# Tuning a minibinder against a copper transport operon repressor

The target is the negative transcriptional regulator of a copper transport operon from Gammaproteobacteria: MQLSEFELEVISLLWKLEESTAPELHKEIIKDKDVTYSTVKTIIDRLEKKAAIKRIKNYGRTIVYAPAVKQESLQKPMIKKFIEKVCAGNPRLLLNHLMEDEKLSDDDIAYLQSIINKRK

The starting design is an 85-residue helical minibinder: MSVLRRVYEDLKRRLRAAARELLAKNPDEAAERMSERVEERLSFMESAVRIGEEEGPEFREFVLAVLILIARRILRRIRRRLRRQ

This is the structural model for those sequences.
Amino acid sequence: MQLSEFELEVISLLWKLEESTAPELHKEIIKDKDVTYSTVKTIIDRLEKKAAIKRIKNYGRTIVYAPAVKQESLQKPMIKKFIEKVCAGNPRLLLNHLMEDEKLSDDDIAYLQSIINKRK
Amino acid sequence: MSVLRRVYEDLKRRLRAAARELLAKNPDEAAERMSERVEERLSFMESAVRIGEEEGPEFREFVLAVLILIARRILRRIRRRLRRQ
Repeated sequence: MQLSEFELEVISLLWKLEESTAPELHKEIIKDKDVTYSTVKTIIDRLEKKAAIKRIKNYGRTIVYAPAVKQESLQKPMIKKFIEKVCAGNPRLLLNHLMEDEKLSDDDIAYLQSIINKRK
Repeated sequence: MSVLRRVYEDLKRRLRAAARELLAKNPDEAAERMSERVEERLSFMESAVRIGEEEGPEFREFVLAVLILIARRILRRIRRRLRRQ
């Protein structure tokens, strides 16, 4: 699954909030960005169509959304692309340069997650 | 010069400096092998930078994360060997 930069921004906010509504997401986004509600709603609809978010309940007329994918699952296309382009399709080249007979430490994994989660 | 290239050049300088320090303090076969390891990693990192510069910003950020991870891991190994002195 591949998401645009703005789609990633919206679902990242949803991962932080765990669940939210379109008006609430718009309210948070306009703190840093000048966008209309209809623009945010379009992005939410695209995320739903891609099955990246899901409807979990209604409060009256308002739909509540939650993430339908884990953050780490969105990194699969980038690692596959890296192996194809940088490693000539051979994942052993990546492993050889990263592992050196050592497991990735919890600190290494946390660093990768922090870079991925804080990207804009 | 791209941000990716600038970070790579800084990492390259740091890794080579650490390897030279290790060789200066412990001029033995293990230090020579570590210096060779640094150069092997730099060659791989250089290839990743060249390809990343031809790609979009999302892929370049992923390449940057990989470079930093590789550099952190080998610097950690060099620092452990330096502490054994």

The binder's second and third helices lie across a hydrophobic patch formed by the target's Met78, Phe82, Val86, Leu94 and Leu98. Around it are the target's His97, the basic Lys81 and Lys85, and an acidic stretch including Glu100, Glu102 and Asp108.

All structures and outcomes here come from computation, with nothing measured in the lab. Each round modifies the best design so far, called the reference. Swapped residues always belong to the binder, and the residues they contact belong to the target.

## Round 1: positions 41, 51 and 64

The swaps are arginine 41 to lysine, isoleucine 51 to valine and leucine 64 to lysine. Arg41 packs and hydrogen-bonds against His97 and forms a salt bridge with Glu100. Ile51 rests on Lys85 and Val86, while Leu64 has no steady partner.

Predicted binding improves, and this becomes the reference. Lys41 keeps the salt bridge and the bond to the His97 backbone, Val51 keeps the same partners, and Lys64 makes no lasting contact. Elsewhere, the binder's Pro57 and Glu58 reach the target's N-terminus as contacts near its C-terminus fade. That shift may matter more than any one side chain.

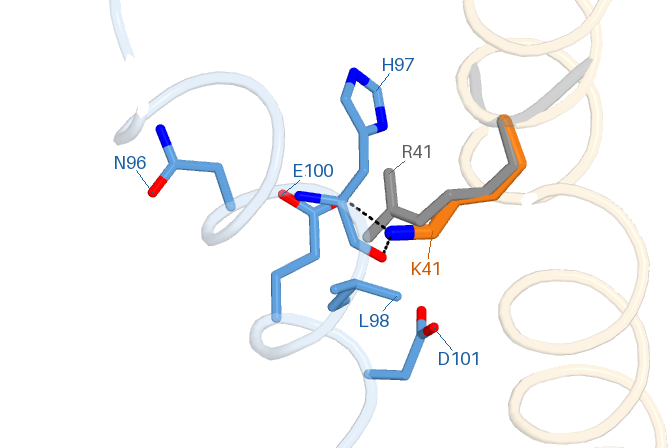
Arginine 41 to lysine near the target's His97 and Glu100, with the old side chain gray, the new one orange and target residues blue. Dashes in these pictures mark polar contacts in a single prediction; only those that persist from model to model count as bonds in the text.

## Round 2: positions 40 and 44

Glutamate 40 goes to aspartate and phenylalanine 44 to valine. Glu40 only grazes His97, whereas Phe44 sits among Phe82, Val86, Cys87, Leu93, Leu94 and His97.

The calculations indicate that this pair strongly disfavors complex formation, so it is dropped. No reliable binding mode emerges. Valine is probably too small to fill the space the ring occupies.

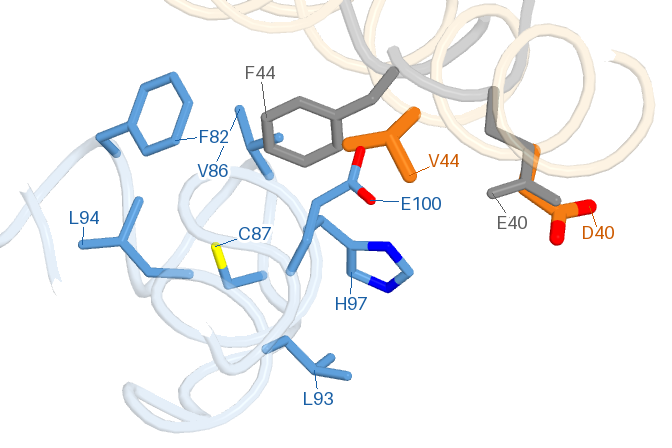
Phenylalanine 44 to valine and glutamate 40 to aspartate, with the target's Phe82, Leu94 and His97.

## Round 3: positions 59, 73 and 74

Next come phenylalanine 59 to proline, arginine 73 to valine and isoleucine 74 to serine. Phe59 touches Met78, Lys81 and Phe82. Arg73 bonds to the backbone of Leu98 and Glu102, leans on Leu104 and pairs with Asp108. Ile74 has no stable contact.

The change seems to hurt in the model, and the reference stays. The pose is uncertain, so the cause is too. Proline could disturb the third helix, and valine and serine are also mediocre helix formers.

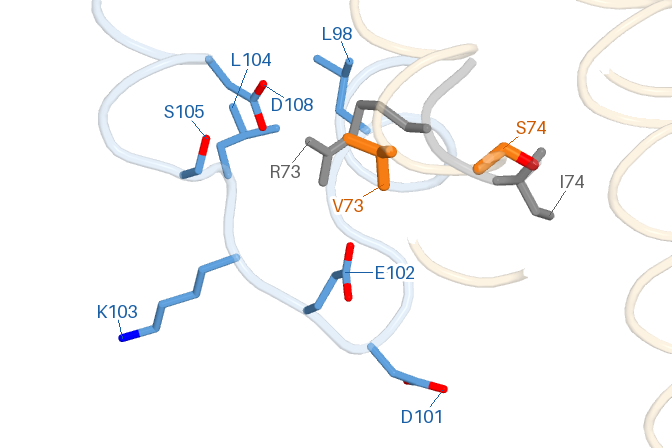
Arginine 73 to valine and isoleucine 74 to serine, beside the target's Leu98, Leu104 and Asp108.

## Round 4: positions 44 and 59

Phenylalanine 44 becomes tyrosine and phenylalanine 59 becomes valine. The first ring fills the pocket by Val86 and Leu94, and the second covers Met78, Lys81 and Phe82.

This variant is predicted to be a much weaker binder and is set aside. It cannot be placed with confidence. Tyrosine may push a hydroxyl into a snug, greasy pocket, though the second swap clouds that reading.

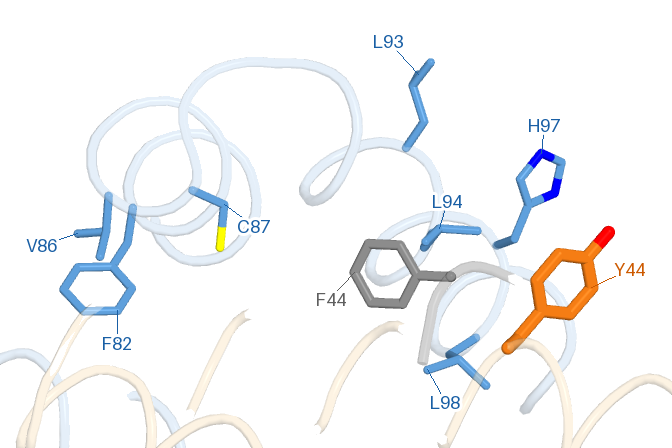
Phenylalanine 44 to tyrosine among the target's Phe82, Val86, Leu93 and Leu94.

## Round 5: positions 40, 44 and 62

Here we have glutamate 40 to threonine, phenylalanine 44 to histidine and phenylalanine 62 to tryptophan. Glu40 brushes His97, Phe44 occupies its pocket, and Phe62 lies on Met78, Ile79 and Phe82.

The modelled complex binds far less tightly than the reference, which stands. There is no trustworthy pose. Histidine is a smaller, more polar ring, and tryptophan may crowd its site, so either could be responsible.

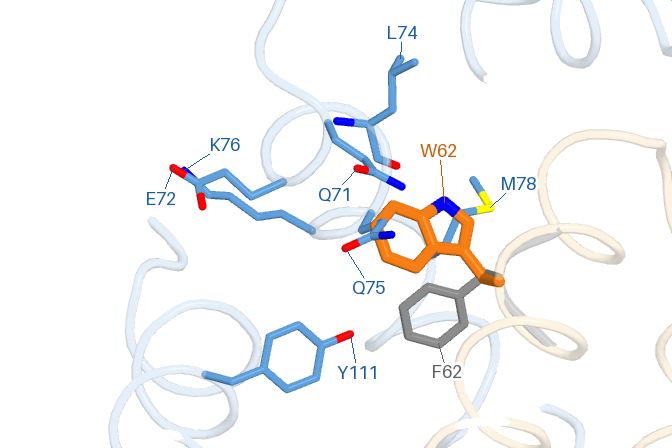
Phenylalanine 62 to tryptophan, overlaid on the earlier pose near the target's Gln75 and Met78.

## Round 6: positions 10, 41 and 69

The swaps are aspartate 10 to asparagine, lysine 41 to arginine and leucine 69 to aspartate. Asp10 is off the interface, Lys41 engages His97 and Glu100, and Leu69 touches Leu98 and Tyr111.

Computed binding is essentially unaffected, and nothing is carried forward. Asn10 remains unengaged, Arg41 still pairs with Glu100, and Asp69 hardly reaches Leu98. Either basic residue appears to serve at 41, and the packing at 69 looks dispensable.

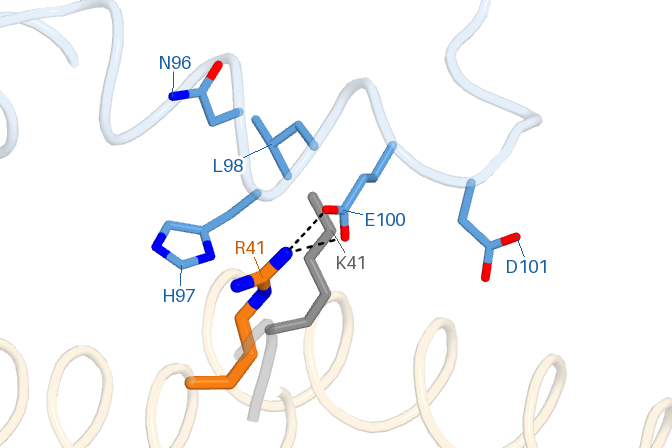
Lysine 41 to arginine next to the target's His97 and Glu100.

## Round 7: positions 61 and 73

Glutamate 61 goes to tryptophan and arginine 73 to leucine. Glu61 rests on Leu8, while Arg73 has its backbone hydrogen bonds and the Asp108 salt bridge.

The calculations indicate that these swaps favor complex formation, and both enter the reference. Trp61 spreads over Glu5, Leu8 and Met78, and Leu73 packs against Leu98 and Glu102. Both plausibly bury more nonpolar surface, outweighing the lost polar bonds, which water competes for anyway. Their shares cannot be separated.

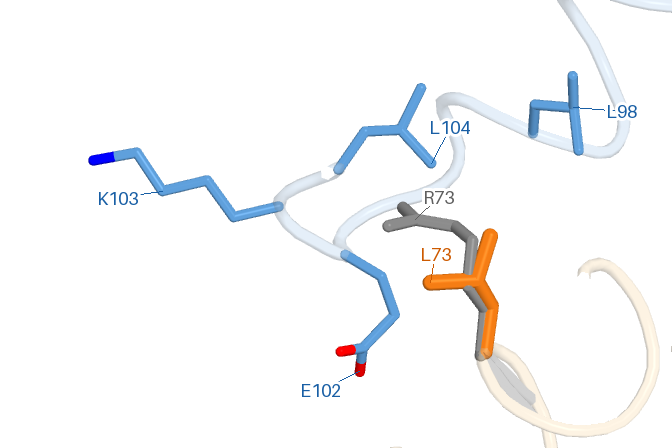
Arginine 73 to leucine beside the target's Leu98, Glu102 and Leu104.

## Round 8: positions 59, 62 and 69

This round combines phenylalanine 59 to methionine, phenylalanine 62 to isoleucine and leucine 69 to tyrosine. Both rings contact Met78 and Phe82, with Phe59 also on Lys81 and Phe62 on Ile79. Leu69 touches Leu98.

The change seems to do little to predicted binding and is not kept. Met59 lies along Lys81, Phe82 and Lys85, Ile62 holds only Phe82, and Tyr69 stays on Leu98. Keeping Phe82 covered with sizeable hydrophobic groups may be enough here.

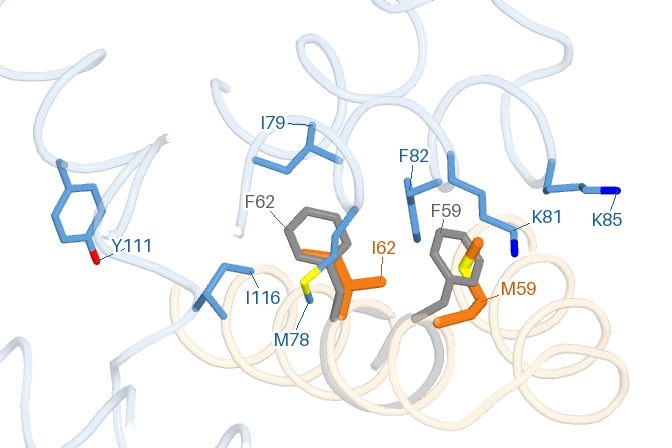
Phenylalanine 59 to methionine and phenylalanine 62 to isoleucine, facing the target's Met78, Lys81 and Phe82.

## Round 9: position 65

The only swap is alanine 65 to glutamine. In the reference, Ala65 has no steady target contact.

As a variant of the reference, this is predicted to be a stronger binder, and it takes over. Gln65 finds no steady partner either, and some contacts with His97 and Glu102 disappear elsewhere. The gain belongs to this swap, but the contacts do not explain it.

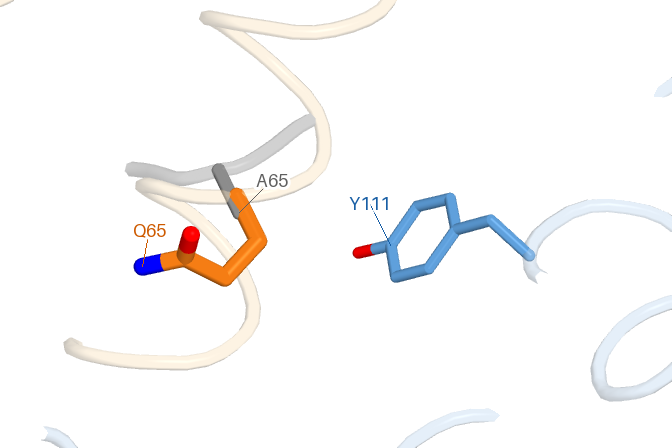
Alanine 65 to glutamine, shown with the target's Tyr111.

## Round 10: positions 44, 57 and 66

Now it is phenylalanine 44 to leucine, proline 57 to phenylalanine and valine 66 to isoleucine. Phe44 fills its pocket, Pro57 skims Leu3, Glu5 and Leu8, and Val66 touches Phe82.

The complex is expected to be much looser, so the reference holds. Leu44 retains only His97, Phe57 makes just glancing contact, and Ile66 stays on Phe82. The vacated pocket is the likeliest cause, suggesting that hydrophobicity without the ring's shape and reach falls short.

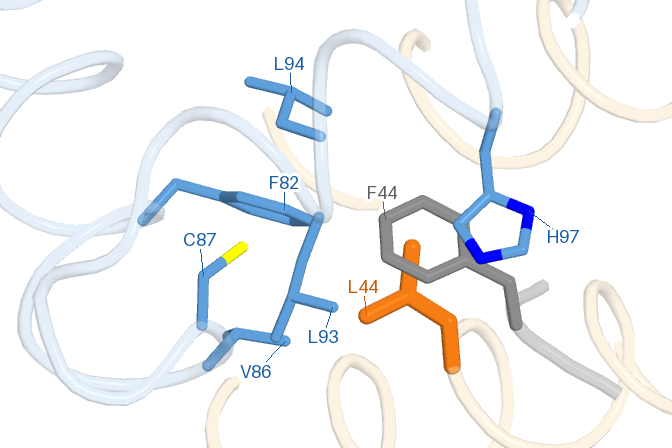
Phenylalanine 44 to leucine, with the target's Phe82, Val86, Leu94 and His97.

## Round 11: positions 58, 59 and 74

The swaps are glutamate 58 to glutamine, phenylalanine 59 to threonine and isoleucine 74 to methionine. Glu58 packs on Gln2, Leu3 and Leu8 and bonds to the Leu3 backbone. Phe59 touches Lys81 and Phe82, and Ile74 has no regular partner.

Predicted binding improves, and all three are carried forward. Gln58 keeps the backbone bond and packs against Gln2, Leu8 and Met78. Thr59 scarcely meets Lys81, Met74 stays unengaged, and the binder's Arg60 gains a salt bridge with Glu5. A neutral amide and a smaller neighbor may let this end of the helix settle against the target's acidic N-terminal region.

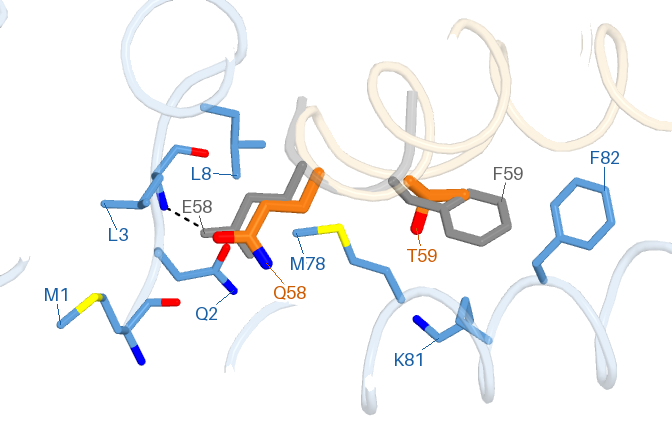
Glutamate 58 to glutamine and phenylalanine 59 to threonine, near the target's Leu3, Leu8, Met78 and Lys81.

## Round 12: positions 44, 59 and 69

Phenylalanine 44 goes to asparagine, threonine 59 to glutamine and leucine 69 to valine. Phe44 is in its pocket, Thr59 grazes Lys81, and Leu69 sits on Leu98.

The calculations indicate that this set strongly disfavors the complex, and it is discarded. Asn44 hydrogen-bonds to His97 but leaves the hydrophobic residues behind. Gln59 bonds to the Met78 backbone and touches Lys81, while Val69 only brushes Ile115. The new hydrogen bonds apparently cannot pay for the lost burial.

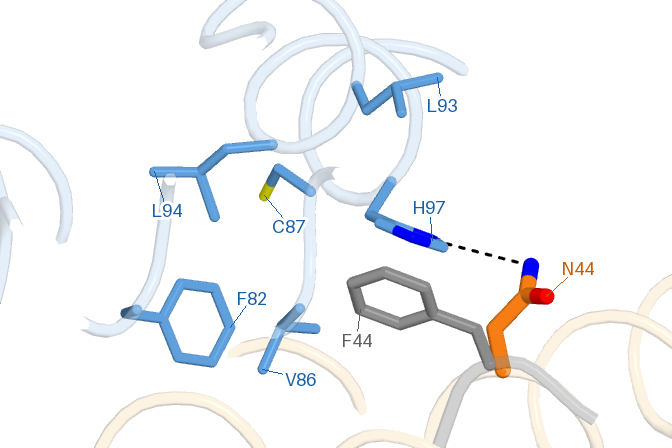
Phenylalanine 44 to asparagine, with the target's Phe82, Cys87, Leu94 and His97.

## Round 13: positions 3, 66 and 69

Next are valine 3 to proline, valine 66 to isoleucine and leucine 69 to alanine. Val3 is away from the target, Val66 touches Phe82, and Leu69 touches Leu98.

The change seems to make no real difference in the model, so the reference remains. Pro3 contacts nothing, Ile66 adds Leu94, and Ala69 nearly loses Leu98. A small gain and loss may cancel, or neither may matter much.

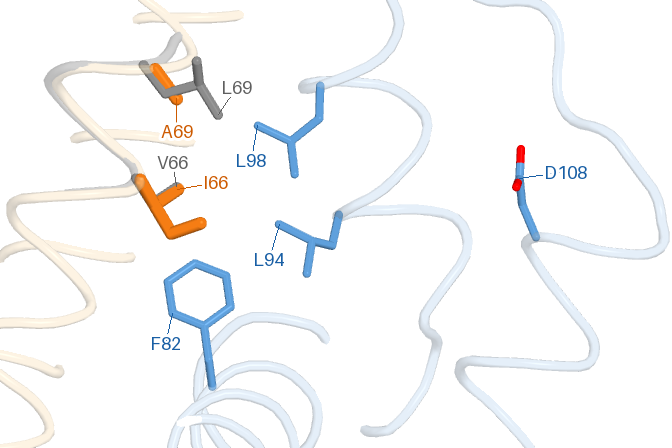
Valine 66 to isoleucine and leucine 69 to alanine, opposite the target's Phe82, Leu94 and Leu98.

## Round 14: positions 36, 62 and 73

This round has glutamate 36 to valine, phenylalanine 62 to alanine and leucine 73 to arginine. Glu36 has no steady contact, Phe62 covers Met78, Ile79 and Phe82, and Leu73 lies on Leu98 and Leu104.

The variant is predicted to be a far weaker binder and is not adopted. Val36 remains unengaged and Ala62 reaches only Met78. Arg73 recovers backbone bonds and the Asp108 salt bridge, while the binder's Gln58 loses its bond to Leu3. Earlier references carried Arg73, so the gap at 62 is the stronger suspect.

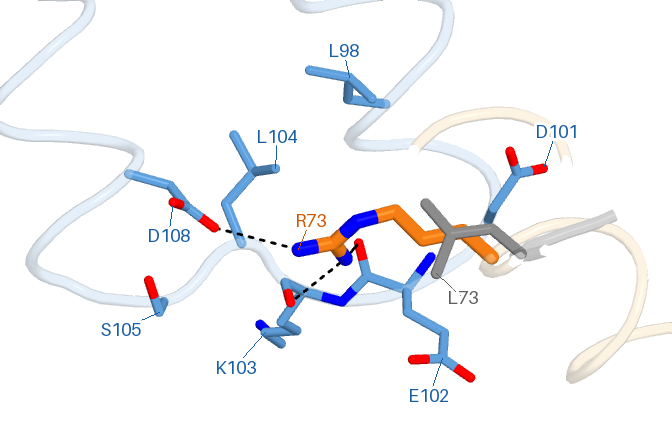
Leucine 73 to arginine beside the target's Glu102, Lys103, Leu104 and Asp108.

## Round 15: positions 57, 61 and 73

The swaps are proline 57 to isoleucine, tryptophan 61 to tyrosine and leucine 73 to histidine. Pro57 lightly touches the N-terminal residues, Trp61 spans Leu8, Ser12 and Met78, and Leu73 contacts Leu98 and Leu104.

The modelled complex binds much less tightly, leaving the reference in place. Ile57 packs on Ser4 and Glu5, Tyr61 lies on Glu5, Leu8 and Glu9 without reaching Met78, and His73 keeps only Leu104. The binder's Gln58 and Arg60 also lose their polar links. The N-terminal contact probably slips out of register, though no single swap can be blamed.

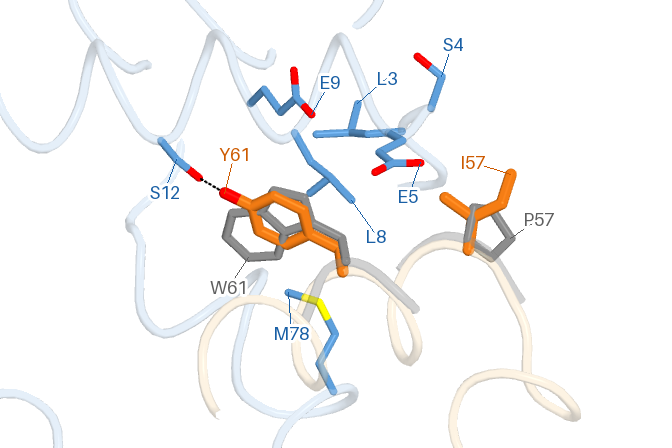
Tryptophan 61 to tyrosine and proline 57 to isoleucine, near the target's Glu5, Leu8 and Met78.

## Round 16: positions 37, 41 and 51

Arginine 37 becomes aspartate, lysine 41 becomes glutamate and valine 51 becomes isoleucine. Both basic residues pair with Glu100, Lys41 also bonds to the His97 backbone, and Val51 rests on Lys85 and Val86.

Computed binding suffers, and the swaps are dropped. Asp37 has no steady partner, Glu41 bonds and packs against His97, and Ile51 keeps the same neighbors. The likely cost is trading the Glu100 salt bridges for negative charge facing an acidic loop.

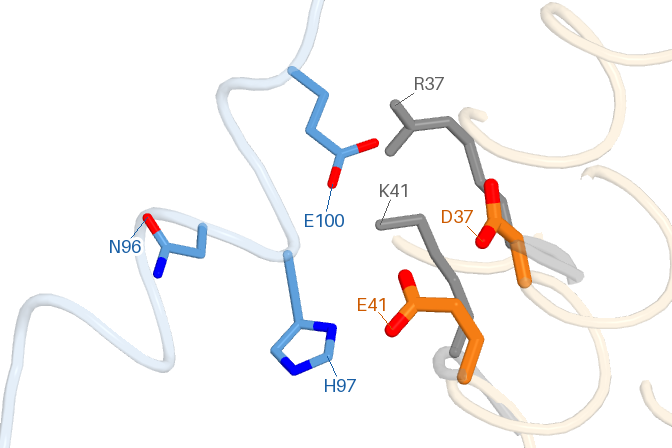
Lysine 41 to glutamate and arginine 37 to aspartate, near the target's His97 and Glu100.

## Round 17: positions 51, 58 and 61

Here the swaps are valine 51 to isoleucine, glutamine 58 to glutamate and tryptophan 61 to glutamate. Val51 touches Lys85 and Val86. Gln58 and Trp61 both cover Leu8 and Met78, with Gln58 also bonded to the Leu3 backbone.

The calculations indicate that this strongly disfavors complex formation, so the reference is unchanged. No dependable pose is found. Removing the indole and adding acids near Glu5 and Glu9 is a plausible cause. All three residues were in the starting design, so the context, now lacking Phe59, may matter.

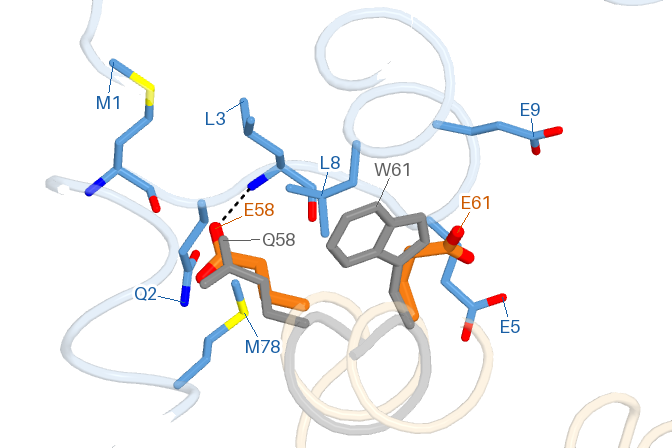
Glutamine 58 to glutamate and tryptophan 61 to glutamate, with the target's Glu5, Leu8, Glu9 and Met78.

## Round 18: positions 44, 55 and 73

Phenylalanine 44 goes to methionine, glutamate 55 to tyrosine and leucine 73 to isoleucine. Phe44 fills its pocket, Glu55 pairs with Lys81 from a loop, and Leu73 touches Leu98 and Leu104.

The change seems to hurt predicted binding badly and is not kept. The model cannot settle on a pose. Flexible methionine may be a poor substitute for a rigid ring, and tyrosine cannot form the salt bridge.

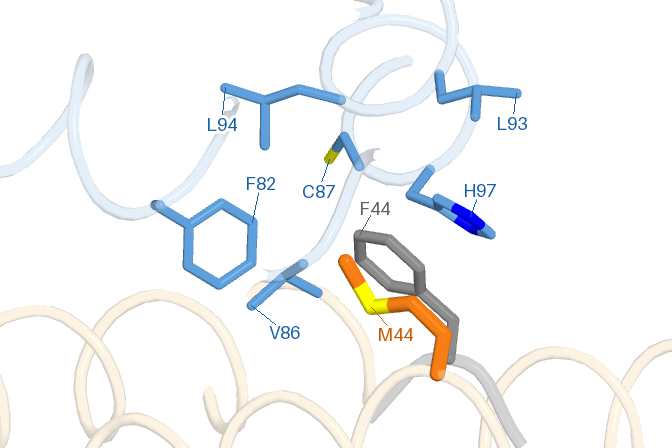
Phenylalanine 44 to methionine among the target's Phe82, Val86, Leu93 and Leu94.

## Round 19: positions 59 and 62

The swaps are threonine 59 to phenylalanine and phenylalanine 62 to valine. Thr59 just reaches Lys81, and Phe62 covers Met78, Ile79 and Phe82.

This variant is expected to be a much weaker binder, so the reference stands. Phe59 regains Met78, Lys81 and Phe82, but Val62 touches only Met78. The binder's Trp61 also leaves Met78, and its Arg60 loses Glu5. Valine, like alanine, fails to reach Phe82 where isoleucine does, and a ring at 59 apparently cannot compensate.

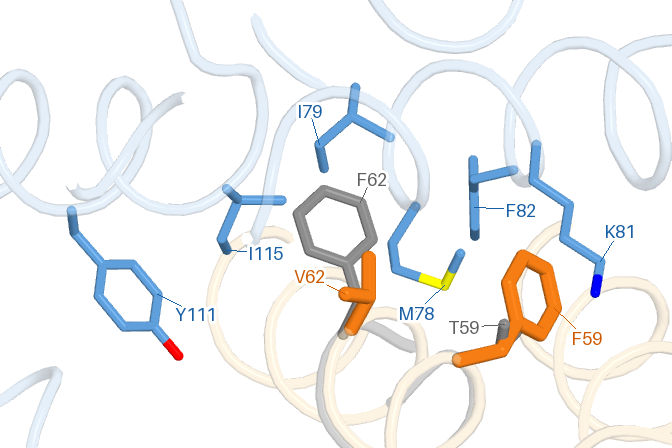
Phenylalanine 62 to valine and threonine 59 to phenylalanine, facing the target's Met78, Ile79 and Phe82.

## The best design and what the target wants

The best design comes from round 11 and carries the swaps of rounds 1, 7, 9 and 11: MSVLRRVYEDLKRRLRAAARELLAKNPDEAAERMSERVEEKLSFMESAVRVGEEEGPQTRWFVKQVLILIARLMLRRIRRRLRRQ

It has a confidently modelled interface and is predicted to bind far better than the start.

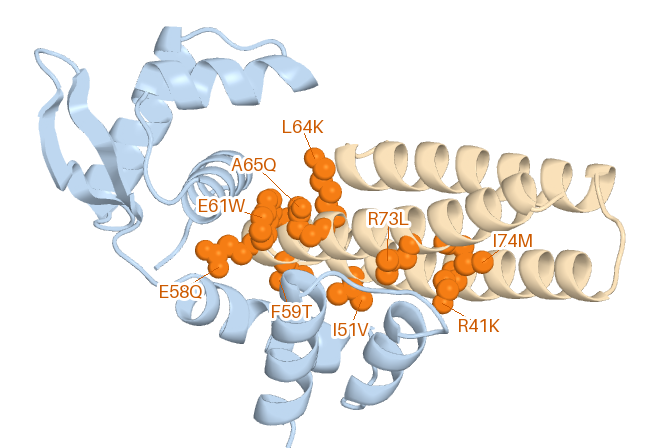
The whole final complex, with the target pale blue, the binder pale orange and side chains that differ from the start as orange spheres.

Above all, the predictions favor phenylalanine at binder position 44, in the pocket formed by the target's Phe82, Val86, Cys87, Leu93, Leu94 and His97. Every variant replacing it fares far worse, although each carries other swaps too. Position 62 wants a hydrophobic side chain that reaches the target's Phe82: phenylalanine suits it, and isoleucine is tolerated in one combination.

Around that core, the favored binder has Trp61 and a neutral Gln58 across the target's Leu8 and Met78, and Leu73 against the target's Leu98 and Leu104. Its charges complement the rim, with basic residues at 37 and 41 facing Glu100, Arg60 facing Glu5, and Glu55 facing Lys81. Position 69 is permissive, 59 does not need a ring, and glutamine is favored at 65 for no visible reason.

The predictions argue against replacing the ring at 44, shrinking 62 to valine or alanine, giving up the tryptophan at 61, and pointing acidic side chains at the target's Glu100 loop or N-terminal helix.